# Nanobody substitutions against an Agromyces cupin

The target was a cupin type-2 domain-containing protein from Agromyces.

Target sequence: MADATHTVIATDLAALLDALPIEPGAVRSTRIHKGPGASVVRLSMDAGTVMKEHLAQAPLLVSVLDGRVALEVGGERIDLRSGGVIHIGARVPHAVEAINPSHLLLTVGERTPTAPDAAR

Starting nanobody (numbered sequentially, not by an antibody scheme): EVQLVESGGGVVQPGGSLRLSCVASRITFSESNMAWYRQTPGNQRDWLATITPDGRTRYADSVKGRFTVSRDNAKNTVYLQMNSLRPEDTALYYCRDLKYFYWGQGTLVTVSS

Co-folded model of the target and the binder:
């Protein structure tokens, strides 16, 4: 079989959200794509739940598909609602609190080589 | 497929009370986590309250102590009792099964003196 040039991860918002329903009092996650250059993680968080401060070895985009979260990063508290997107650099500590029951999409890039800022 | 019908909205004076109802169909209501939201013009919907299948409840700080969510599984109905209403409670009110991404038409509550 020839290698695929593309993969459909999701065709619409409703199907994406329905696949990982909000569980009261819980934070739930599942990886829905792992491929070259990026992986995609779905996250659902009930209101009032917190993903405590943590970091990833790769940069990521945090996209709010539906809901409202407060993101703690770089000493700031950033309010993101449905449609909001933030880029977080590799190894940057961050925490997320759900203000509403919320569905997030995390697009995780490749790990950053150790000296990209010096190369420029 | 999912159908949610909100009712019980109306015009009320500050300090008044209203009881909203939401009838759900085409879901397994007795197993569903049901929630209430509201929306003011120009804003996205804000979460107010959740009730689990077994009756456990959670509330947003803005309505805690004034609003009470309840359910009647035999009638596939969730309720929102709203007391001590304020002008800032004026909004379109929606119920939602947290499992599905679906919004009904909502029911309008107007609090004015």
């Amino acid at each position: 079989m020839a290698d695929a040039t593309h993969t459909v991860i999701a065709t619409d918002l409703a199907a994406l959200l329905d696949a990982l329903p909000i569980e009261p009092g819980a934070v739930r996650s599942t990886r829905i794509h792992k491929g070259p250059g990026a992986s995609v993680v779905r996250l659902s968080m009930d209101a009032g739940t917190v993903m405590k401060e943590h970091l990833a070895q790769a940069p990521l985009l945090v996209s709010v598909l539906d809901g409202r979260v407060a993101l703690e990063v770089g000493g700031e508290r950033i309010d993101l609602r449905s449609g909001g997107v933030i880029h977080i650099g590799a190894r940057v500590p961050h925490a997320v609190e759900a203000i509403n029951p919320s569905h997030l999409l995390l697009t995780v890039g490749e790990r950053t080589p150790t000296a990209p800022d010096a190369a420029r | 497929e999912v159908q949610l019908v909100e009712s019980g909205g109306g015009v009320v004076q500050p300090g008044g009370s209203l009881r909203l109802s939401c009838v759900a169909s085409r879901i397994t209501f007795s197993e569903s986590n049901m929630a209430w939201y509201r929306q003011t013009p120009g804003n996205q919907r804000d979460w107010l309250a959740t009730i689990t299948p077994d009756g456990r409840t959670r509330y947003a700080d803005s309505v805690k102590g004034r609003f009470t969510v309840s359910r009647d599984n035999a009638k596939n109905t969730v309720y929102l009792q709203m007391n001590s209403l304020r002008p800032e409670d004026t909004a379109l009110y929606y119920c939602r099964d947290l499992k599905y991404f679906y919004w009904g038409q909502g029911t309008l509550v107007t609090v004015s003196s």

Nothing was measured at the bench; all structures and effects on binding are computed predictions.

## CDR3 and the loops around target Pro24 and Pro101

The first mutant was Leu98Tyr, in the binder's CDR3, where leucine lay against target Ile22 and Pro101. Predicted binding was improved, and this became the parent. Tyrosine kept those contacts and added a hydrogen bond to target Asp46, so it probably suited a spot where nonpolar surface borders a carboxylate. Elsewhere, binder Tyr37 met target Pro101, and binder Phe101 left target Asp66.

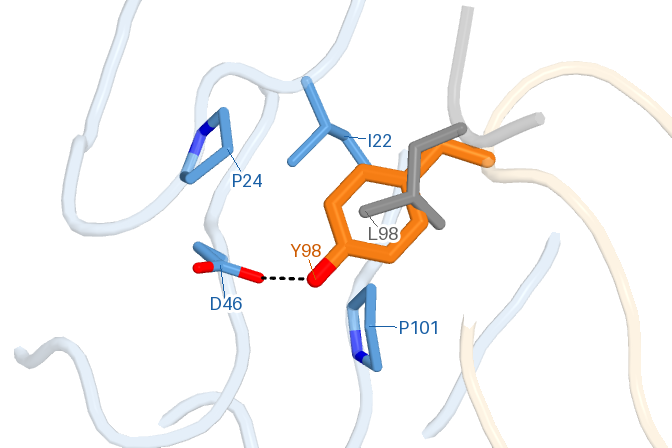
Binder Leu98Tyr, with the old side chain gray, the new one orange, and target Ile22, Pro24, Asp46 and Pro101 blue. In every panel, a dashed line is a polar contact in that particular model; a bond that most other predictions lack is treated as absent in the text.

Thr52Leu changed a CDR2 residue that rested on target Pro24. It ranked far worse than the parent. No reliable complex was predicted, so contacts could not explain the loss, although leucine lacks threonine's hydroxyl and compact beta-branched shape.

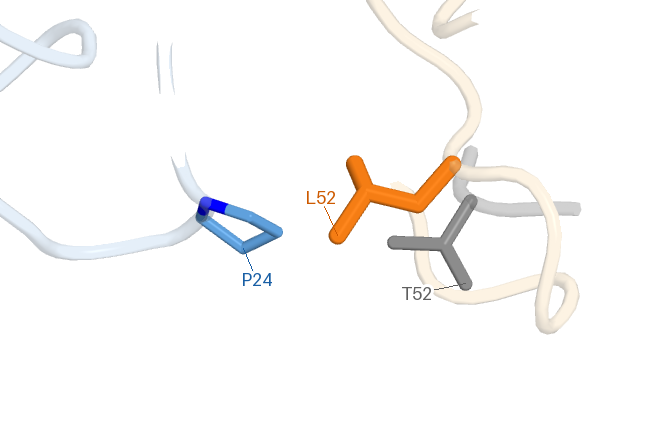
Binder Thr52Leu beside target Pro24.

Met34Ile altered a CDR1 residue with no consistent target contact. The mutant came out ahead in the prediction, giving a parent with Leu98Tyr + Met34Ile. Isoleucine made no lasting contact either, and binder Tyr37 lost touch with target Pro101. This position usually faces the nanobody core, so better loop support is conceivable, but the interface offered no explanation.

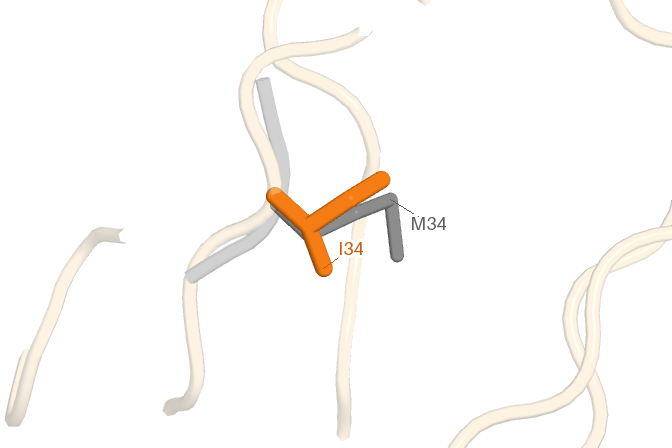
Binder Met34Ile, with no target residue near enough to draw.

Thr52Lys + Tyr98Phe + Phe101Leu replaced the threonine on target Pro24, the tyrosine bonded to target Asp46, and a CDR3 ring lying on target Leu13, Ala14 and Leu17. The predicted effect was strongly negative. Lys52 still touched target Pro24, Leu101 exchanged target Ala14 for Asp66, and binder Arg58 picked up target Gly25. Phe98 sat against target Ile22, Pro24 and Pro101 but had no hydroxyl for Asp46. That missing bond may have mattered, though the substitutions were not separated.

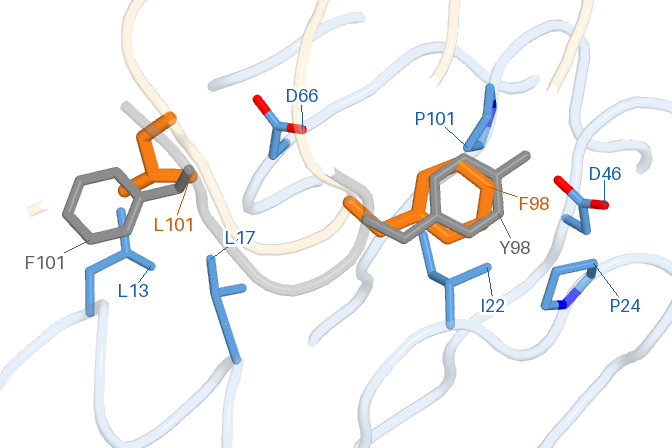
Binder Tyr98Phe + Phe101Leu among target Leu13, Leu17, Ile22, Pro24, Asp46, Asp66 and Pro101.

## Around target Asp46 and Asp66

Arg58His + Arg96Ser + Tyr98His changed the binder residues facing these aspartates. Arg58 in CDR2 had formed a salt bridge with target Asp46 and a hydrogen bond to the Ala47 backbone. In CDR3, Arg96 had paired with target Asp66, and Tyr98 with Asp46. Predicted binding was sharply reduced, and no dependable binding mode emerged. Serine and mostly neutral histidine were probably poor partners for the carboxylates.

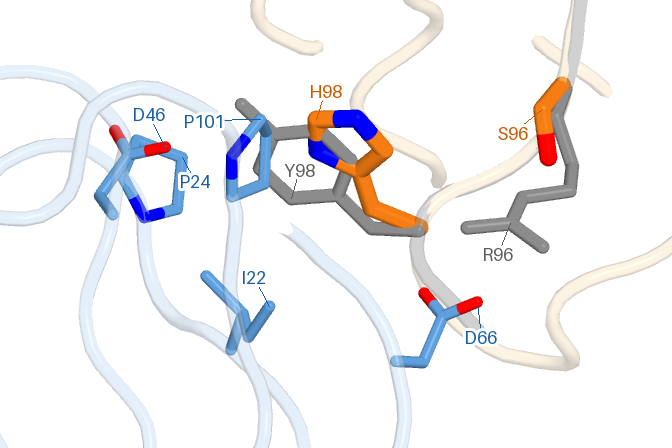
Binder Tyr98His + Arg96Ser laid onto the parent's pose, with target Ile22, Pro24, Asp46, Asp66 and Pro101.

Tyr98Trp put a larger aromatic where tyrosine touched target Ile22, Asp46 and Pro101. This mutant came out far behind in the prediction, and its placement was uncertain. The indole may have been too broad, and its NH cannot reproduce the geometry of a tyrosine hydroxyl.

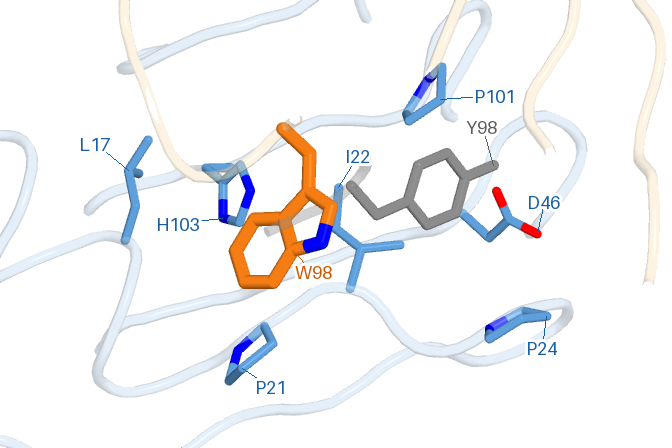
Binder Tyr98Trp with nearby target residues, including Ile22, Pro24, Asp46, Pro101 and His103.

Tyr98Arg exchanged the same ring, and its bond to target Asp46, for a flexible cation. The substitution was expected to reduce affinity greatly. No convincing complex was found, which suggested that a positive charge could not stand in for a ring fitted against target Ile22 and Pro101.

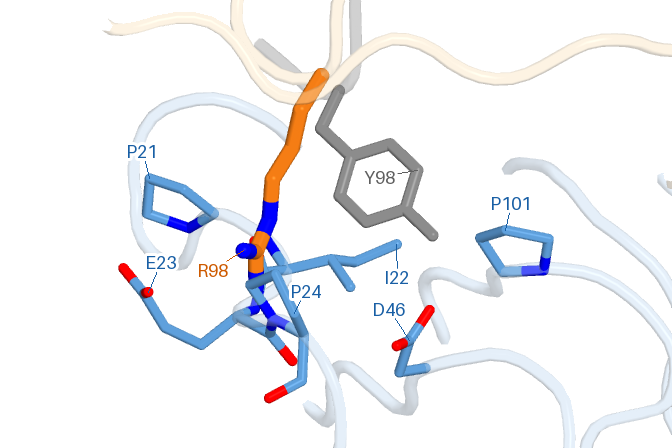
Binder Tyr98Arg overlaid on the parent's pose, near target Pro21 to Pro24, Asp46 and Pro101.

Arg96Ser + Lys99His + Phe101Leu altered CDR3 at the salt bridge to target Asp66, a lysine that only grazed target Asp18, and the ring on target Leu13, Ala14 and Leu17. It ranked much worse, with no trustworthy pose. Losing the salt bridge was a plausible cause, but the other substitutions could have contributed.

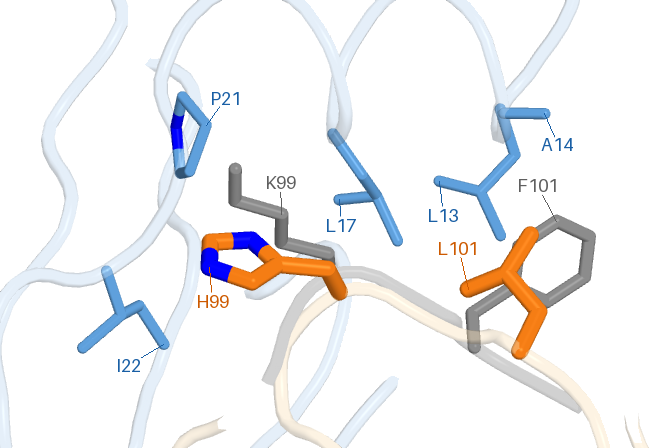
Binder Phe101Leu + Lys99His with target Leu13, Ala14, Leu17, Pro21 and Ile22.

Arg58Ser shortened the side chain that reached target Asp46 and the Ala47 backbone. On its own, it had a large negative predicted effect. The nanobody could not be placed reliably, probably because serine had neither the charge nor the length for those interactions.

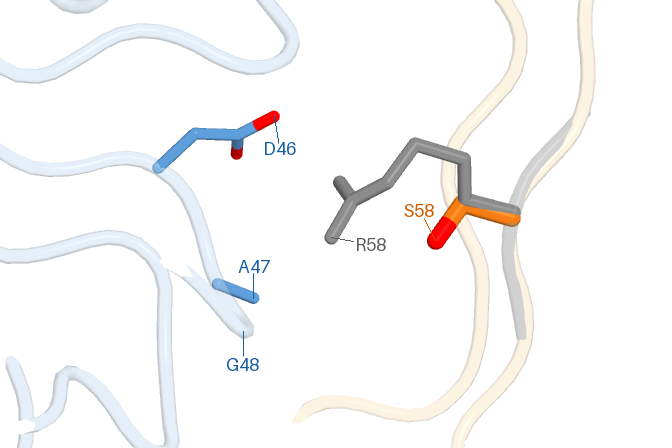
Binder Arg58Ser laid onto the parent's pose, beside target Asp46, Ala47 and Gly48.

Arg58Trp + Tyr98Leu + Lys99Tyr replaced the binder's partners for target Asp46, along with the lysine near target Asp18. The combination fell far behind in the prediction and gave no settled complex. Leucine at 98 had been compatible with the starting pose, so leaving target Asp46 without either the cation or the hydroxyl may have compounded the loss.

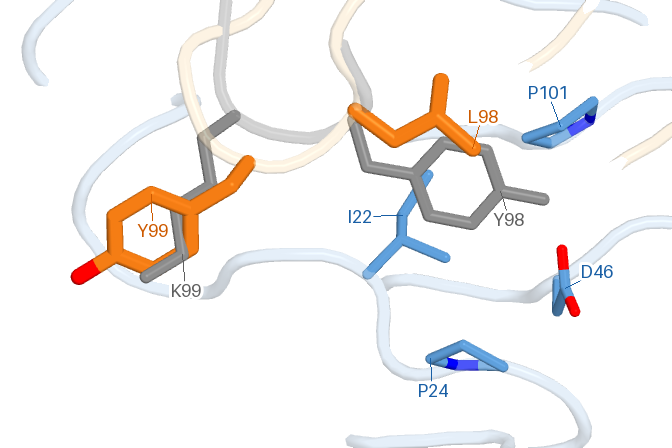
Binder Tyr98Leu + Lys99Tyr superposed on the parent's pose, with target Ile22, Pro24, Asp46 and Pro101.

Tyr98His placed a smaller, polar ring where tyrosine spanned target Ile22, Asp46 and Pro101. Predicted binding was greatly reduced. Histidine retained only target Pro101, while binder Phe101 regained target Asp66. The imidazole was apparently too short to cover the nonpolar patch and reach the carboxylate.

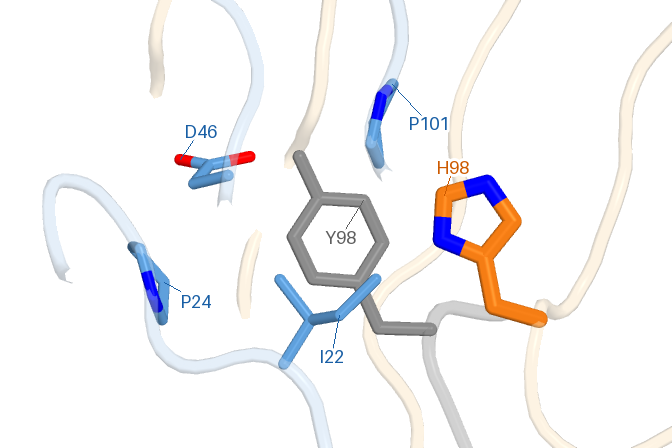
Binder Tyr98His with target Ile22, Pro24, Asp46 and Pro101.

Lys99Asp reversed the charge of the CDR3 residue that brushed target Asp18. It ranked worse, even though Asp99 lay against target Pro21 and hydrogen-bonded to target His103 and the Ile22 backbone. The cost of desolvating a carboxylate, or of bringing it toward an acidic surface, may have outweighed the new contacts.

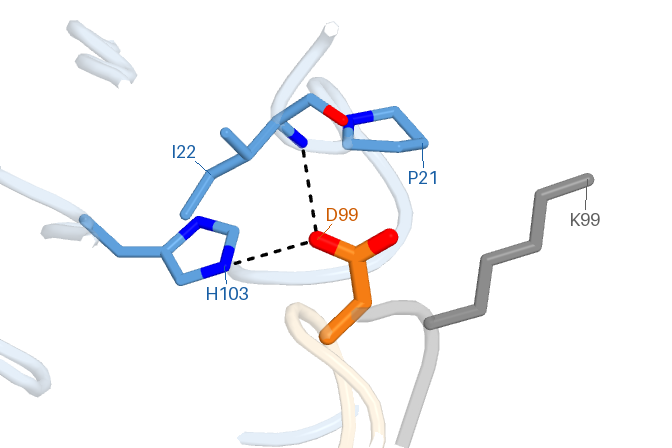
Binder Lys99Asp with target Pro21, Ile22 and His103.

Arg58Phe + Arg96Lys + Tyr98Arg redistributed charge among the binder residues bonded to target Asp46 (Arg58 and Tyr98) and Asp66 (Arg96). A large drop in affinity was predicted, and the binding mode was unresolved. Tyr98Arg had already done badly alone, so this said little about whether lysine could serve at 96.

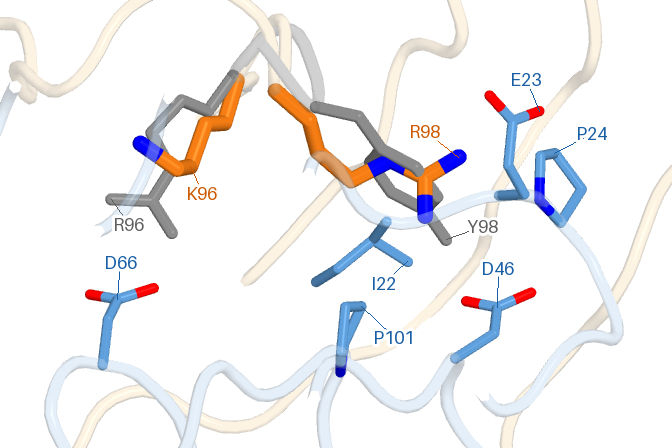
Binder Tyr98Arg + Arg96Lys laid onto the parent's pose, with target Ile22 to Pro24, Asp46, Asp66 and Pro101.

Arg96Phe changed only the arginine paired with target Asp66. The mutant ranked far below the parent and had no credible pose. A phenyl ring cannot form a salt bridge, and the result supported a need for positive charge here, as the Arg96Ser combinations had suggested.

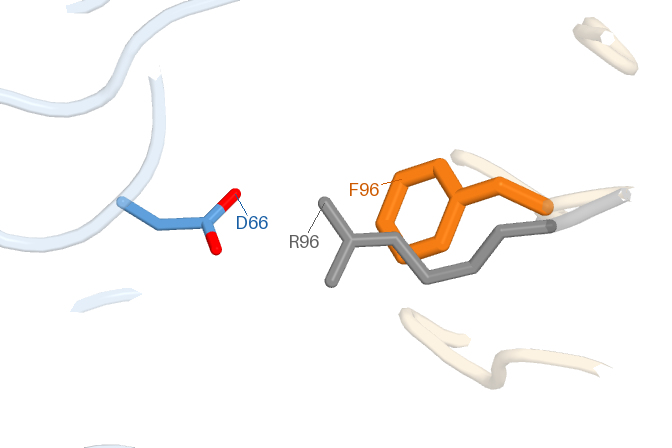
Binder Arg96Phe overlaid on the parent's pose, next to target Asp66.

## The target's Leu17 helix and Pro24 loop

Asn33Gly + Arg58Lys + Phe101Ile involved every CDR. Binder Asn33 had rested on target Pro24, Arg58 had bonded to target Asp46 and Ala47, and Phe101 had covered target Leu13, Ala14 and Leu17. The predicted effect was positive, and all three substitutions passed into the parent. Lys58 preserved the salt bridge and backbone hydrogen bond, Ile101 sat on target Ala14 and Leu17, and Gly33 hardly touched target Pro24. Binder Ser32 gained a hydrogen bond to the target Ile22 backbone, perhaps because glycine let CDR1 adjust. No single substitution could be credited.

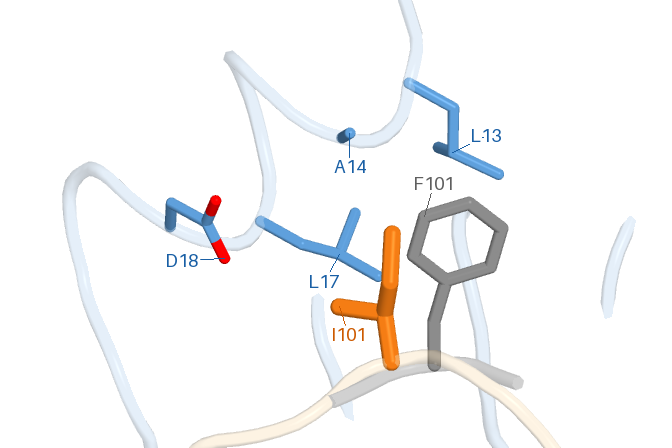
Binder Phe101Ile with target Leu13, Ala14, Leu17 and Asp18.

Thr52Trp put an indole in place of the threonine on target Pro24. It came out behind the new parent in the prediction. Trp52 contacted target Glu23 and Pro24, and binder Arg56 also reached that proline. However, the binder lost the Ser32 bond to target Ile22, the Lys58 salt bridge to target Asp46, and Tyr98's contact with target Pro24. The bulky ring seemed to gain local packing by displacing its neighbors.

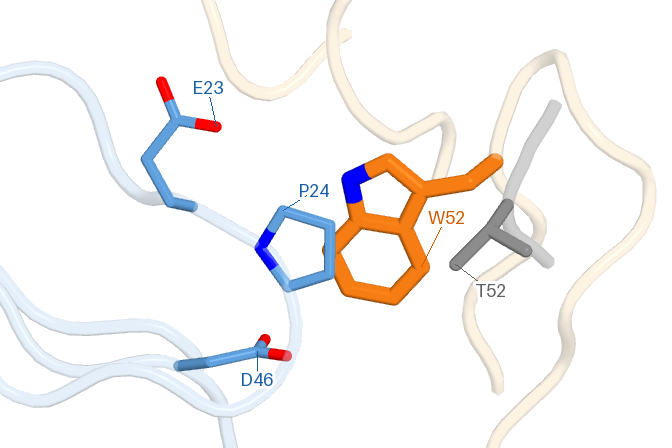
Binder Thr52Trp with target Glu23, Pro24 and Asp46.

## The interface as a whole

The best design was Asn33Gly + Met34Ile + Arg58Lys + Leu98Tyr + Phe101Ile. It ranked far better than the starting nanobody, and its interface was predicted with confidence.

Final sequence: EVQLVESGGGVVQPGGSLRLSCVASRITFSESGIAWYRQTPGNQRDWLATITPDGRTKYADSVKGRFTVSRDNAKNTVYLQMNSLRPEDTALYYCRDYKYIYWGQGTLVTVSS

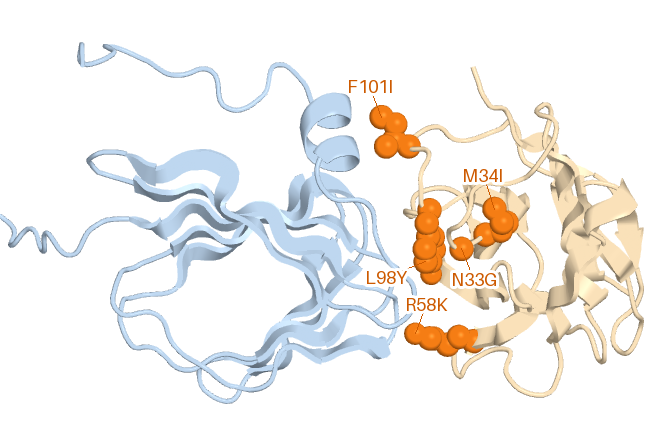
The final complex, with the target pale blue, the binder pale orange, and side chains that differ from the start as orange spheres.

The predictions favored long, positively charged side chains facing the target's aspartates: lysine or arginine at binder 58 for Asp46, and arginine at binder 96 for Asp66. At binder 98 they favored tyrosine, whose ring lay on target Ile22, Pro24 and Pro101 while its hydroxyl reached Asp46. Around these, they supported threonine at 52 against target Pro24 and a hydrophobic residue such as isoleucine at 101 against target Ala14 and Leu17. Binder Ile34 helped without steady target contact, while Gly33 was tested only in combination.

The framework also contributed to the modelled interface, though it was never varied. Binder Tyr37 and Trp47 lay against target Pro101, binder Gln44, Arg45 and Trp47 made hydrogen bonds around target Arg81, Ser82 and Asn100, and the binder's own Asp46 formed salt bridges with target Arg68 and Arg81.

On the binder, the predictions argued against removing the charge at 58 or 96, replacing Tyr98 with histidine, tryptophan or arginine, putting leucine or tryptophan at 52, and putting aspartate at 99. They favored keeping the salt bridges and the tyrosine hydrogen bond over simply adding contacts.